A lone tryptophan, held on a loop beside a largely helical surface, marked the binding site on our target, the bacterial toxin HigB of a type II toxin-antitoxin system.

The target sequence was: MRIITQKRIKQAIEEHPQWQLGLQLWLEIFKQKDINFESYQQIKQIWEDASGWNVDRIPTRKVTDAAFKGDFDIYIFDIHKNDCRIVTRIQAATNKIFIPKVYSHAEYDKWWKTKVKP

The starting design, a minibinder of 93 residues, was: QRRLSVEELLEKAEAALAKPVSPEVAKRAKRAFRRARRRSKGVDEAEELRREANALEDRIFAGEVSPEEAAEDSRLIFLLRLKVFYLTYFGNQ

Backbone model:
């Protein structure tokens, strides 16, 4: 898939060196041009089969954060179990994966409680 | 049909990490790959590797290893999981 952009991941590695291996595994997998987005189940299977870490999907309508406006569902990839999360948006028509945020566990819990509707 | 050699996998890992894989980690990975192939007879190799990676990770999270062991084991886990990806995604070609 086309990753927009890897800079967000590299910044997260600089700030949190302990996440390097998990974040780099994610980059190696999803940078593959032969991966075409087909469904949540496909993306979940690819990531969980390789890493053993979870993927959640959140409909955009549940998210009140202005930084996440758009027509794309949000896909949340667990890194190192629950230590880190890559929060993404996937544009299926262009096979692009956008990375608005990379959160620690504490940052993600706060974001979920304050920006995601029940 | 597209199977990566151990050398190709190590090259991909070194490029991804911008760092050489230590000889010790490379040896452990090679042994793990041979072990998984023997146990699976080539059918469930990815599942054997996934199970080994998960067991290593569980020991790290349980605090059962030193920081130095955890650093080495984490690199091995990366190699095992990268191989699992190539086996499962490209193994049907």

All structures and outcomes here were computed, and none was checked by experiment.

In the starting model, the binder's fourth helix laid F78, R81, L82, F85, Y86, Y89 and F90 against the target. Its third helix met that tryptophan, W53, along with target D49, H80 and K81, while its first helix reached target L21, Q24 and E28. Each variant was made from the running best and compared with it.

## R81→I

We began in the binder's fourth helix with R81→I. The arginine lay against target L25, A50, S51 and W53, and hydrogen-bonded to the backbone of S51.

The variant came out behind in the prediction, so arginine stayed. Isoleucine still touched L25, A50 and S51, but lost W53 and the hydrogen bond. Arginine probably suited this spot because it combines a long nonpolar stem with a tip that donates hydrogen bonds.

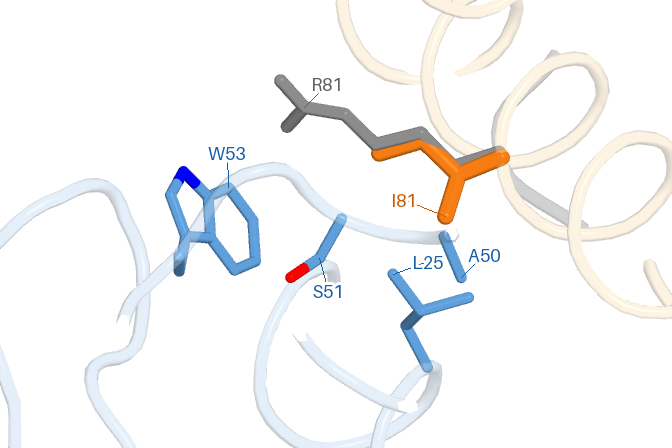
R81→I beside target L25, A50, S51 and W53, with the old side chain gray, the new one orange and target residues blue. Throughout, dashed lines are the polar contacts of just the one model drawn; the text goes by what most predictions agree on, which may be fewer bonds.

## K27→R

K27→R exchanged positive side chains in the binder's second helix, where lysine had no steady contact with the target. Predicted binding was unchanged. Arginine found no partner either, and was not kept.

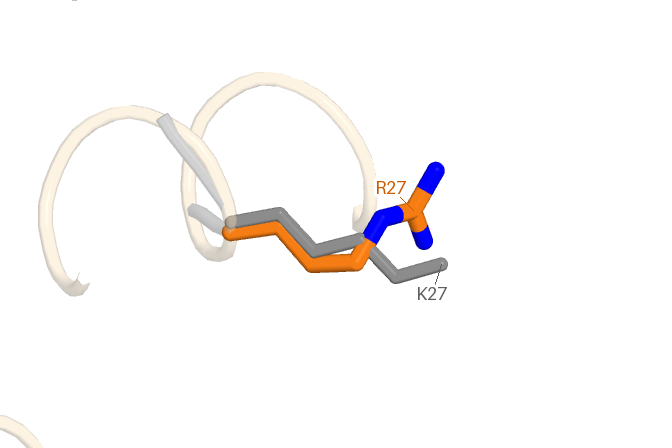
K27→R, with no target residue near enough to draw.

## F90→M

Near the end of the binder's fourth helix, F90→M replaced a ring that rested on target D34.

This substitution was predicted to be advantageous, and the variant became the running best. Methionine touched target Q32 and I35 instead, and its flexible chain may have fitted there better than a rigid ring beside a carboxylate. Other contacts shifted too: binder Y89 gained a hydrogen bond to target D49, while binder R50 lost its bond to that residue's backbone.

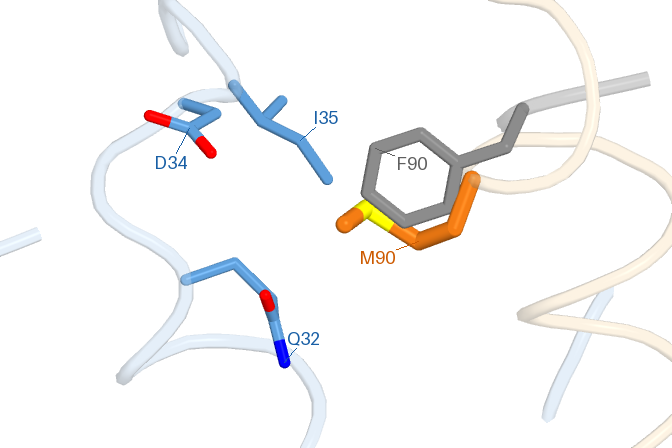
F90→M with target Q32, D34 and I35.

## K41→G

K41→G removed a side chain from a binder loop, where lysine made no lasting contact with the target.

Predicted binding improved, and G41 joined M90 in the running best. Glycine made no steady contact either, so the contacts did not explain the gain. One possibility is that its backbone freedom eased the turn of the loop.

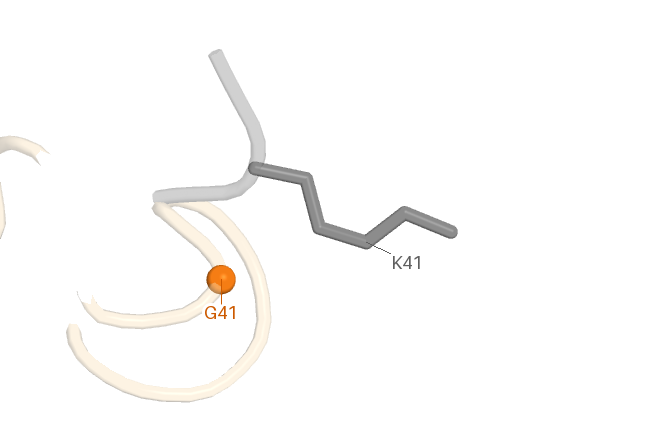
K41→G, with no target residue close enough to show.

## F61→R

In the binder's third helix, F61→R put a charge where a ring had leaned on target H80, K81 and D83.

The prediction came out level, and phenylalanine stayed. Arginine touched K81, hydrogen-bonded to the H80 backbone and formed a salt bridge with D83, while K81 switched its salt bridge from binder D58 to E57. The new polar bonds perhaps only repaid the cost of taking charged groups out of water.

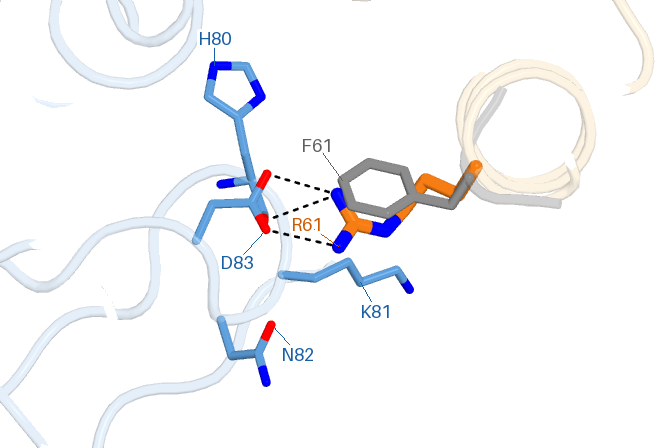
F61→R among target H80, K81, N82 and D83.

## E24→S

E24→S shortened and neutralized a residue of the binder's second helix that had no regular target partner. It was predicted to be tolerated, without benefit. Serine also stayed off the interface, and the running best stood.

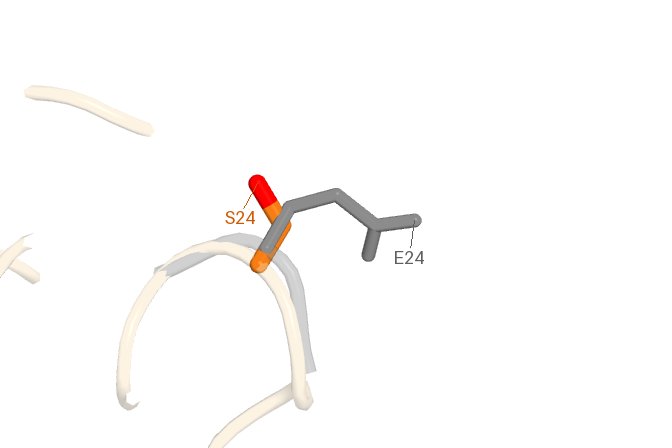
E24→S, with no target residue within drawing range.

## E68→R

E68→R reversed a charge on the binder's fourth helix, at a position without steady target contact. This left predicted binding about the same, and glutamate was retained. Arginine did not engage the target either, which probably made the charge unimportant.

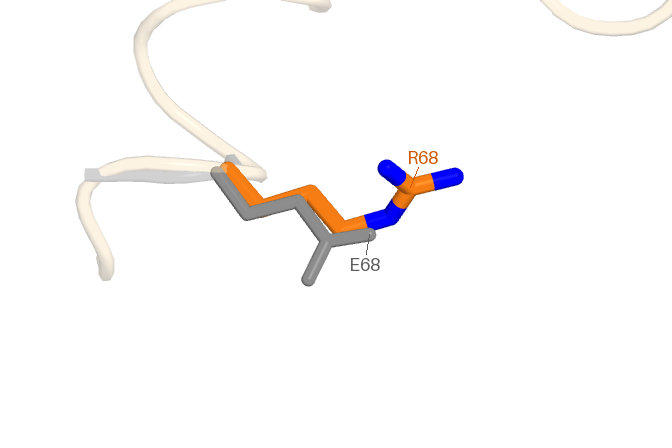
E68→R, too far from the target for its residues to appear.

## L82→Y

L82→Y introduced a larger, aromatic side chain into the binder's fourth helix, where leucine touched target E28.

Predicted binding was reduced, and the variant was set aside. Tyrosine kept that contact and added a hydrogen bond to E28, but binder Y86 and M90 both lost hold of target Q32. The bulky ring seemed to have won its own bond at its neighbours' expense.

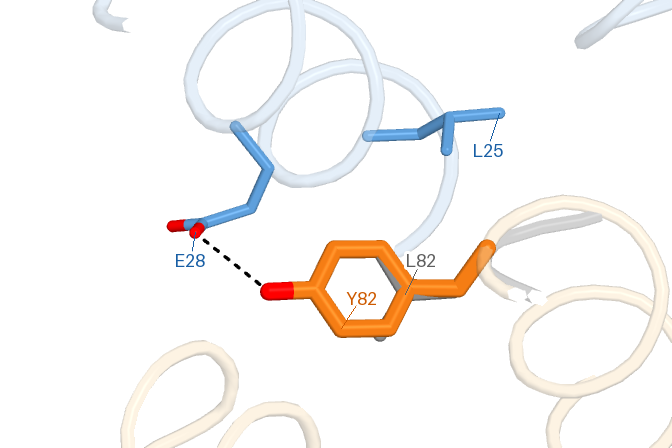
L82→Y beside target L25 and E28.

## K19→S

In the loop after the binder's first helix, K19→S replaced a lysine that had no persistent target contact. The prediction showed no real difference. Serine likewise formed no steady contact and was not carried forward.

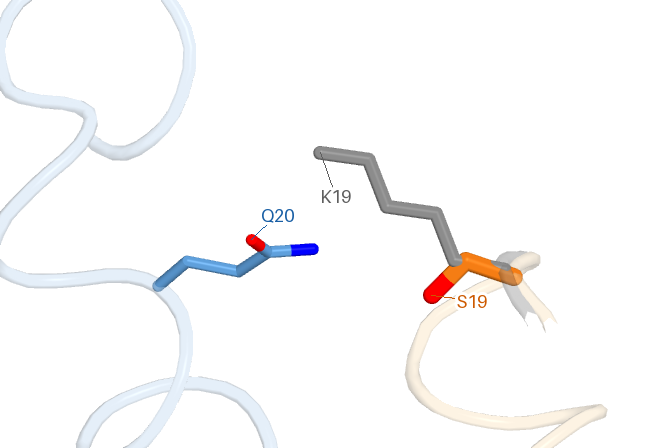
K19→S near target Q20.

## Y86→Q

Y86→Q exchanged a phenol ring for an amide in the binder's fourth helix. The tyrosine had been hydrogen-bonded to target Q32.

The substitution was predicted to be damaging and was dropped. Glutamine made no stable target contact, and binder M90 slipped away from target I35. Although glutamine can form hydrogen bonds, it probably lacked the reach and rigidity to place one here.

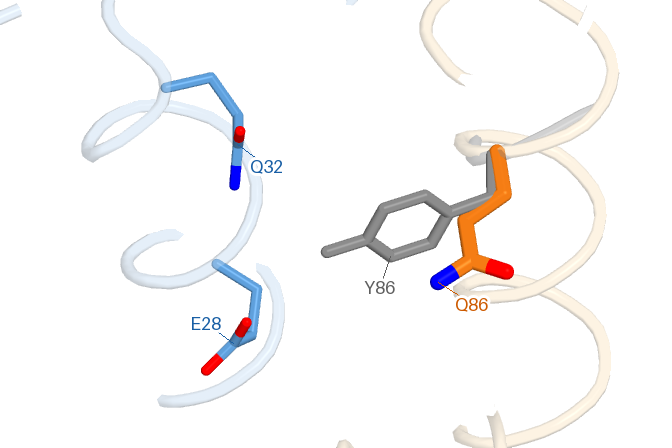
Y86→Q with target E28 and Q32.

## F61→Q

Back in the binder's third helix, F61→Q put a neutral, polar side chain in place of the ring touching target H80, K81 and D83.

This variant came out neither ahead nor behind in the prediction, and F61 remained. Glutamine touched only K81. Taken with the arginine variant, this suggested that the position did not depend on an aromatic ring.

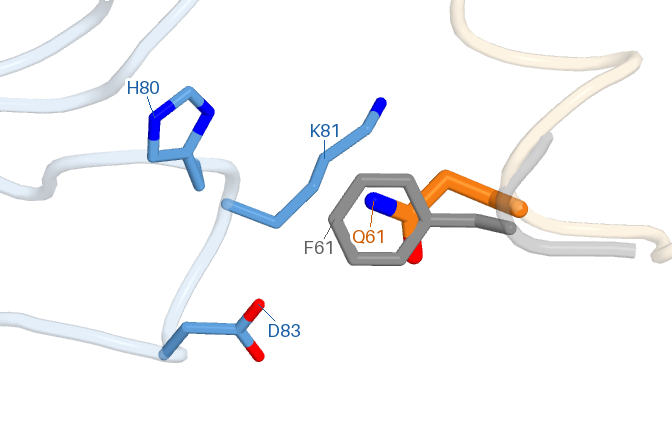
F61→Q facing target H80, K81 and D83.

## Y89→M

Y89→M altered the binder's fourth helix where tyrosine lay against target I46 and D49 and hydrogen-bonded to the latter.

Predicted binding held steady, so the running best kept tyrosine. The new methionine took over target Q32 and I35 from binder M90. Meanwhile binder R50 regained its bond to the D49 backbone and binder V84 reached target A50, which may have offset the losses.

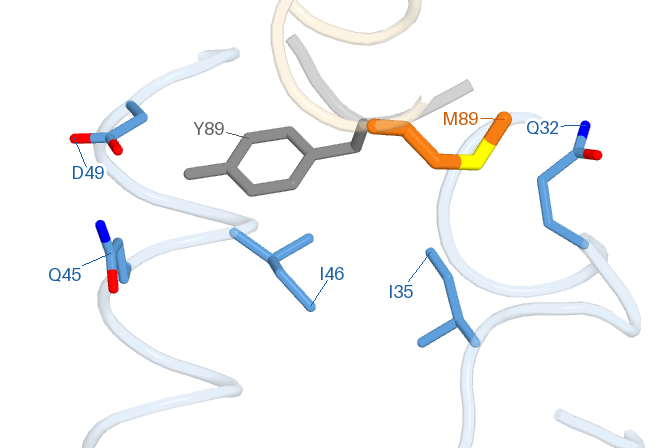
Y89→M among target Q32, I35, Q45, I46 and D49.

## Y89→E

At the same binder position, Y89→E placed a carboxylate where tyrosine had met target I46 and D49.

Here the variant fell behind in the prediction and was discarded. Glutamate still touched I46, but brought its negative charge close to D49. Since methionine had given up the ring and its hydrogen bond at no apparent cost, repulsion was the likelier cause.

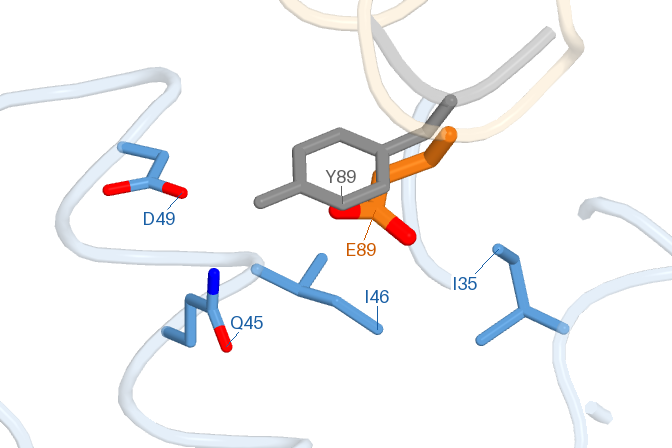
Y89→E among target I35, Q45, I46 and D49.

## E57→L

E57→L made a position in the binder's third helix nonpolar. The glutamate had hydrogen-bonded to target W53 and rested against both W53 and K81.

The substitution reduced predicted binding, and glutamate stayed. Leucine only grazed W53, the salt bridge from binder D58 to K81 disappeared, and binder F61 lost target H80 and D83. Tryptophan is hydrophobic, but its ring nitrogen also donates a hydrogen bond, and accepting that bond may have held this stretch of helix in place.

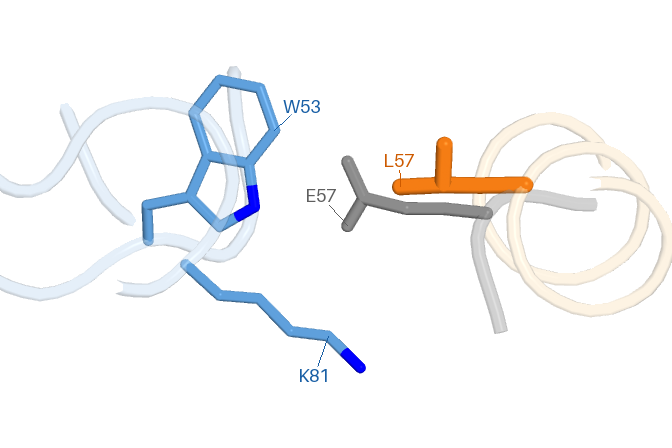
E57→L beside target W53 and K81.

## L82→M

L82→M replaced the fourth-helix binder leucine next to target E28 with an unbranched chain of similar size.

It was predicted to be tolerated, though it did not displace the running best. Methionine kept the E28 contact, and binder Y86 gained a hydrogen bond to E28. Unlike tyrosine, it apparently fitted without costing its neighbours their contacts.

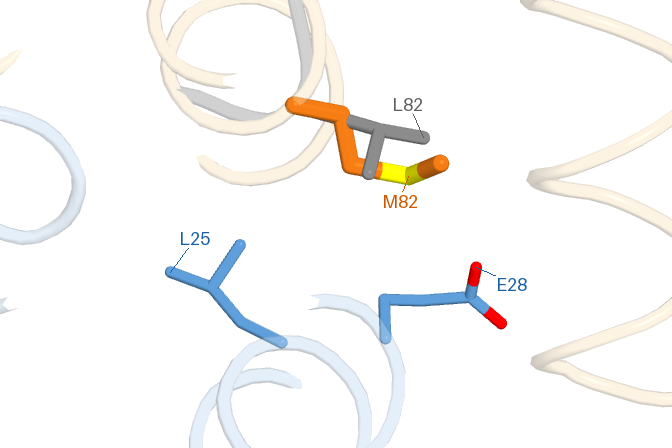
L82→M with target L25 and E28.

## A16→V

In the binder's first helix, A16→V enlarged an alanine that touched target E28 and bonded through its backbone to target Q24.

Predicted binding was essentially unchanged, and alanine was kept. Valine touched both residues but lacked the backbone hydrogen bond, while binder Y86 moved its bond from target Q32 to E28. Gains and losses plausibly cancelled.

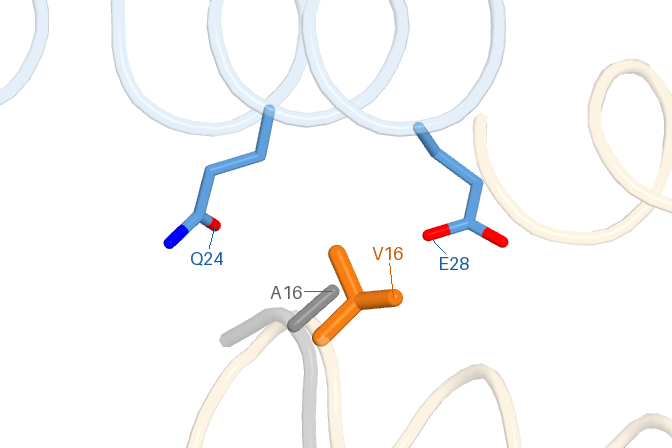
A16→V against target Q24 and E28.

## F78→L

F78→L put a smaller hydrophobic side chain into the binder's fourth helix, where phenylalanine covered target L21, Q24 and L25.

The variant came out far behind in the prediction and was rejected. Leucine reached L21 and L25 but not Q24. Binder L17 also lost Q24, and binder A16 and F61 lost target E28 and D83, respectively. The broad ring probably filled this patch in a way that helped seat the surrounding helices.

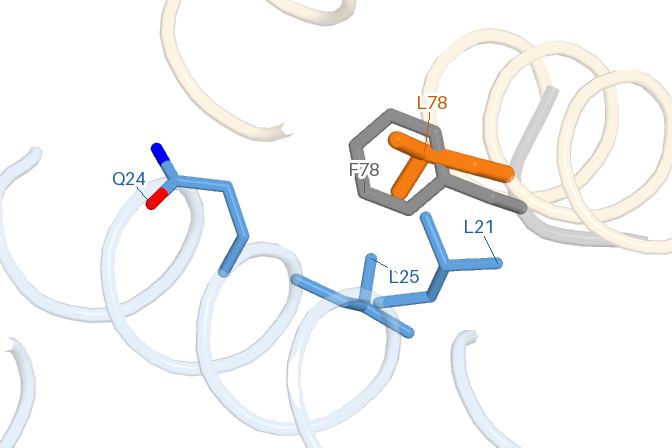
F78→L against target L21, Q24 and L25.

## What the predictions favored

The overall best design carried F90→M and K41→G, and its predicted binding was far better than that of the start.

Its sequence was: QRRLSVEELLEKAEAALAKPVSPEVAKRAKRAFRRARRRSGGVDEAEELRREANALEDRIFAGEVSPEEAAEDSRLIFLLRLKVFYLTYMGNQ

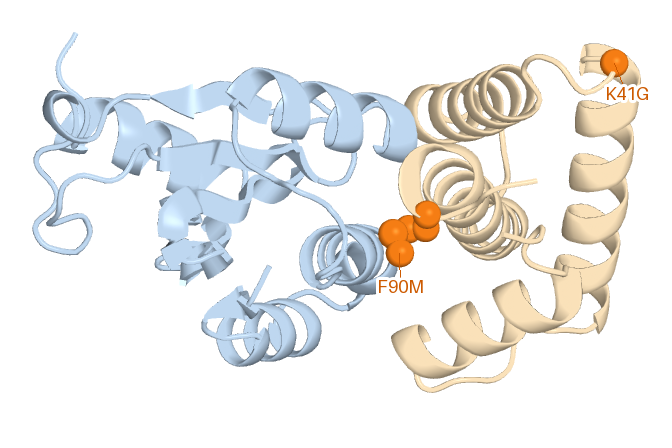
The whole final complex, with the target pale blue, the binder pale orange and the substitutions F90→M and K41→G marked by orange spheres.

The predictions favored an interface built on the binder's fourth helix. Above all, they favored an aromatic ring at 78, over target L21, Q24 and L25. They also preferred arginine at 81, reaching target W53 and the S51 backbone, tyrosine at 86, bonding to target Q32, and flexible methionine at 90, beside target Q32 and I35. Binder F85 sat among target I29, Q32, I35 and I46, but was never varied. Outside that helix, glutamate was favored at 57 as the partner for target W53, and glycine at loop position 41, for reasons the contacts left open.

Binder positions 16 and 61 accepted the alternatives tried, and 82 and 89 accepted methionine. The choices to avoid, by prediction, were a bulky ring at 82, a negative charge at 89 next to target D49, and smaller or less polar replacements that gave up the ring at 78 or the hydrogen bonds at 57, 81 and 86.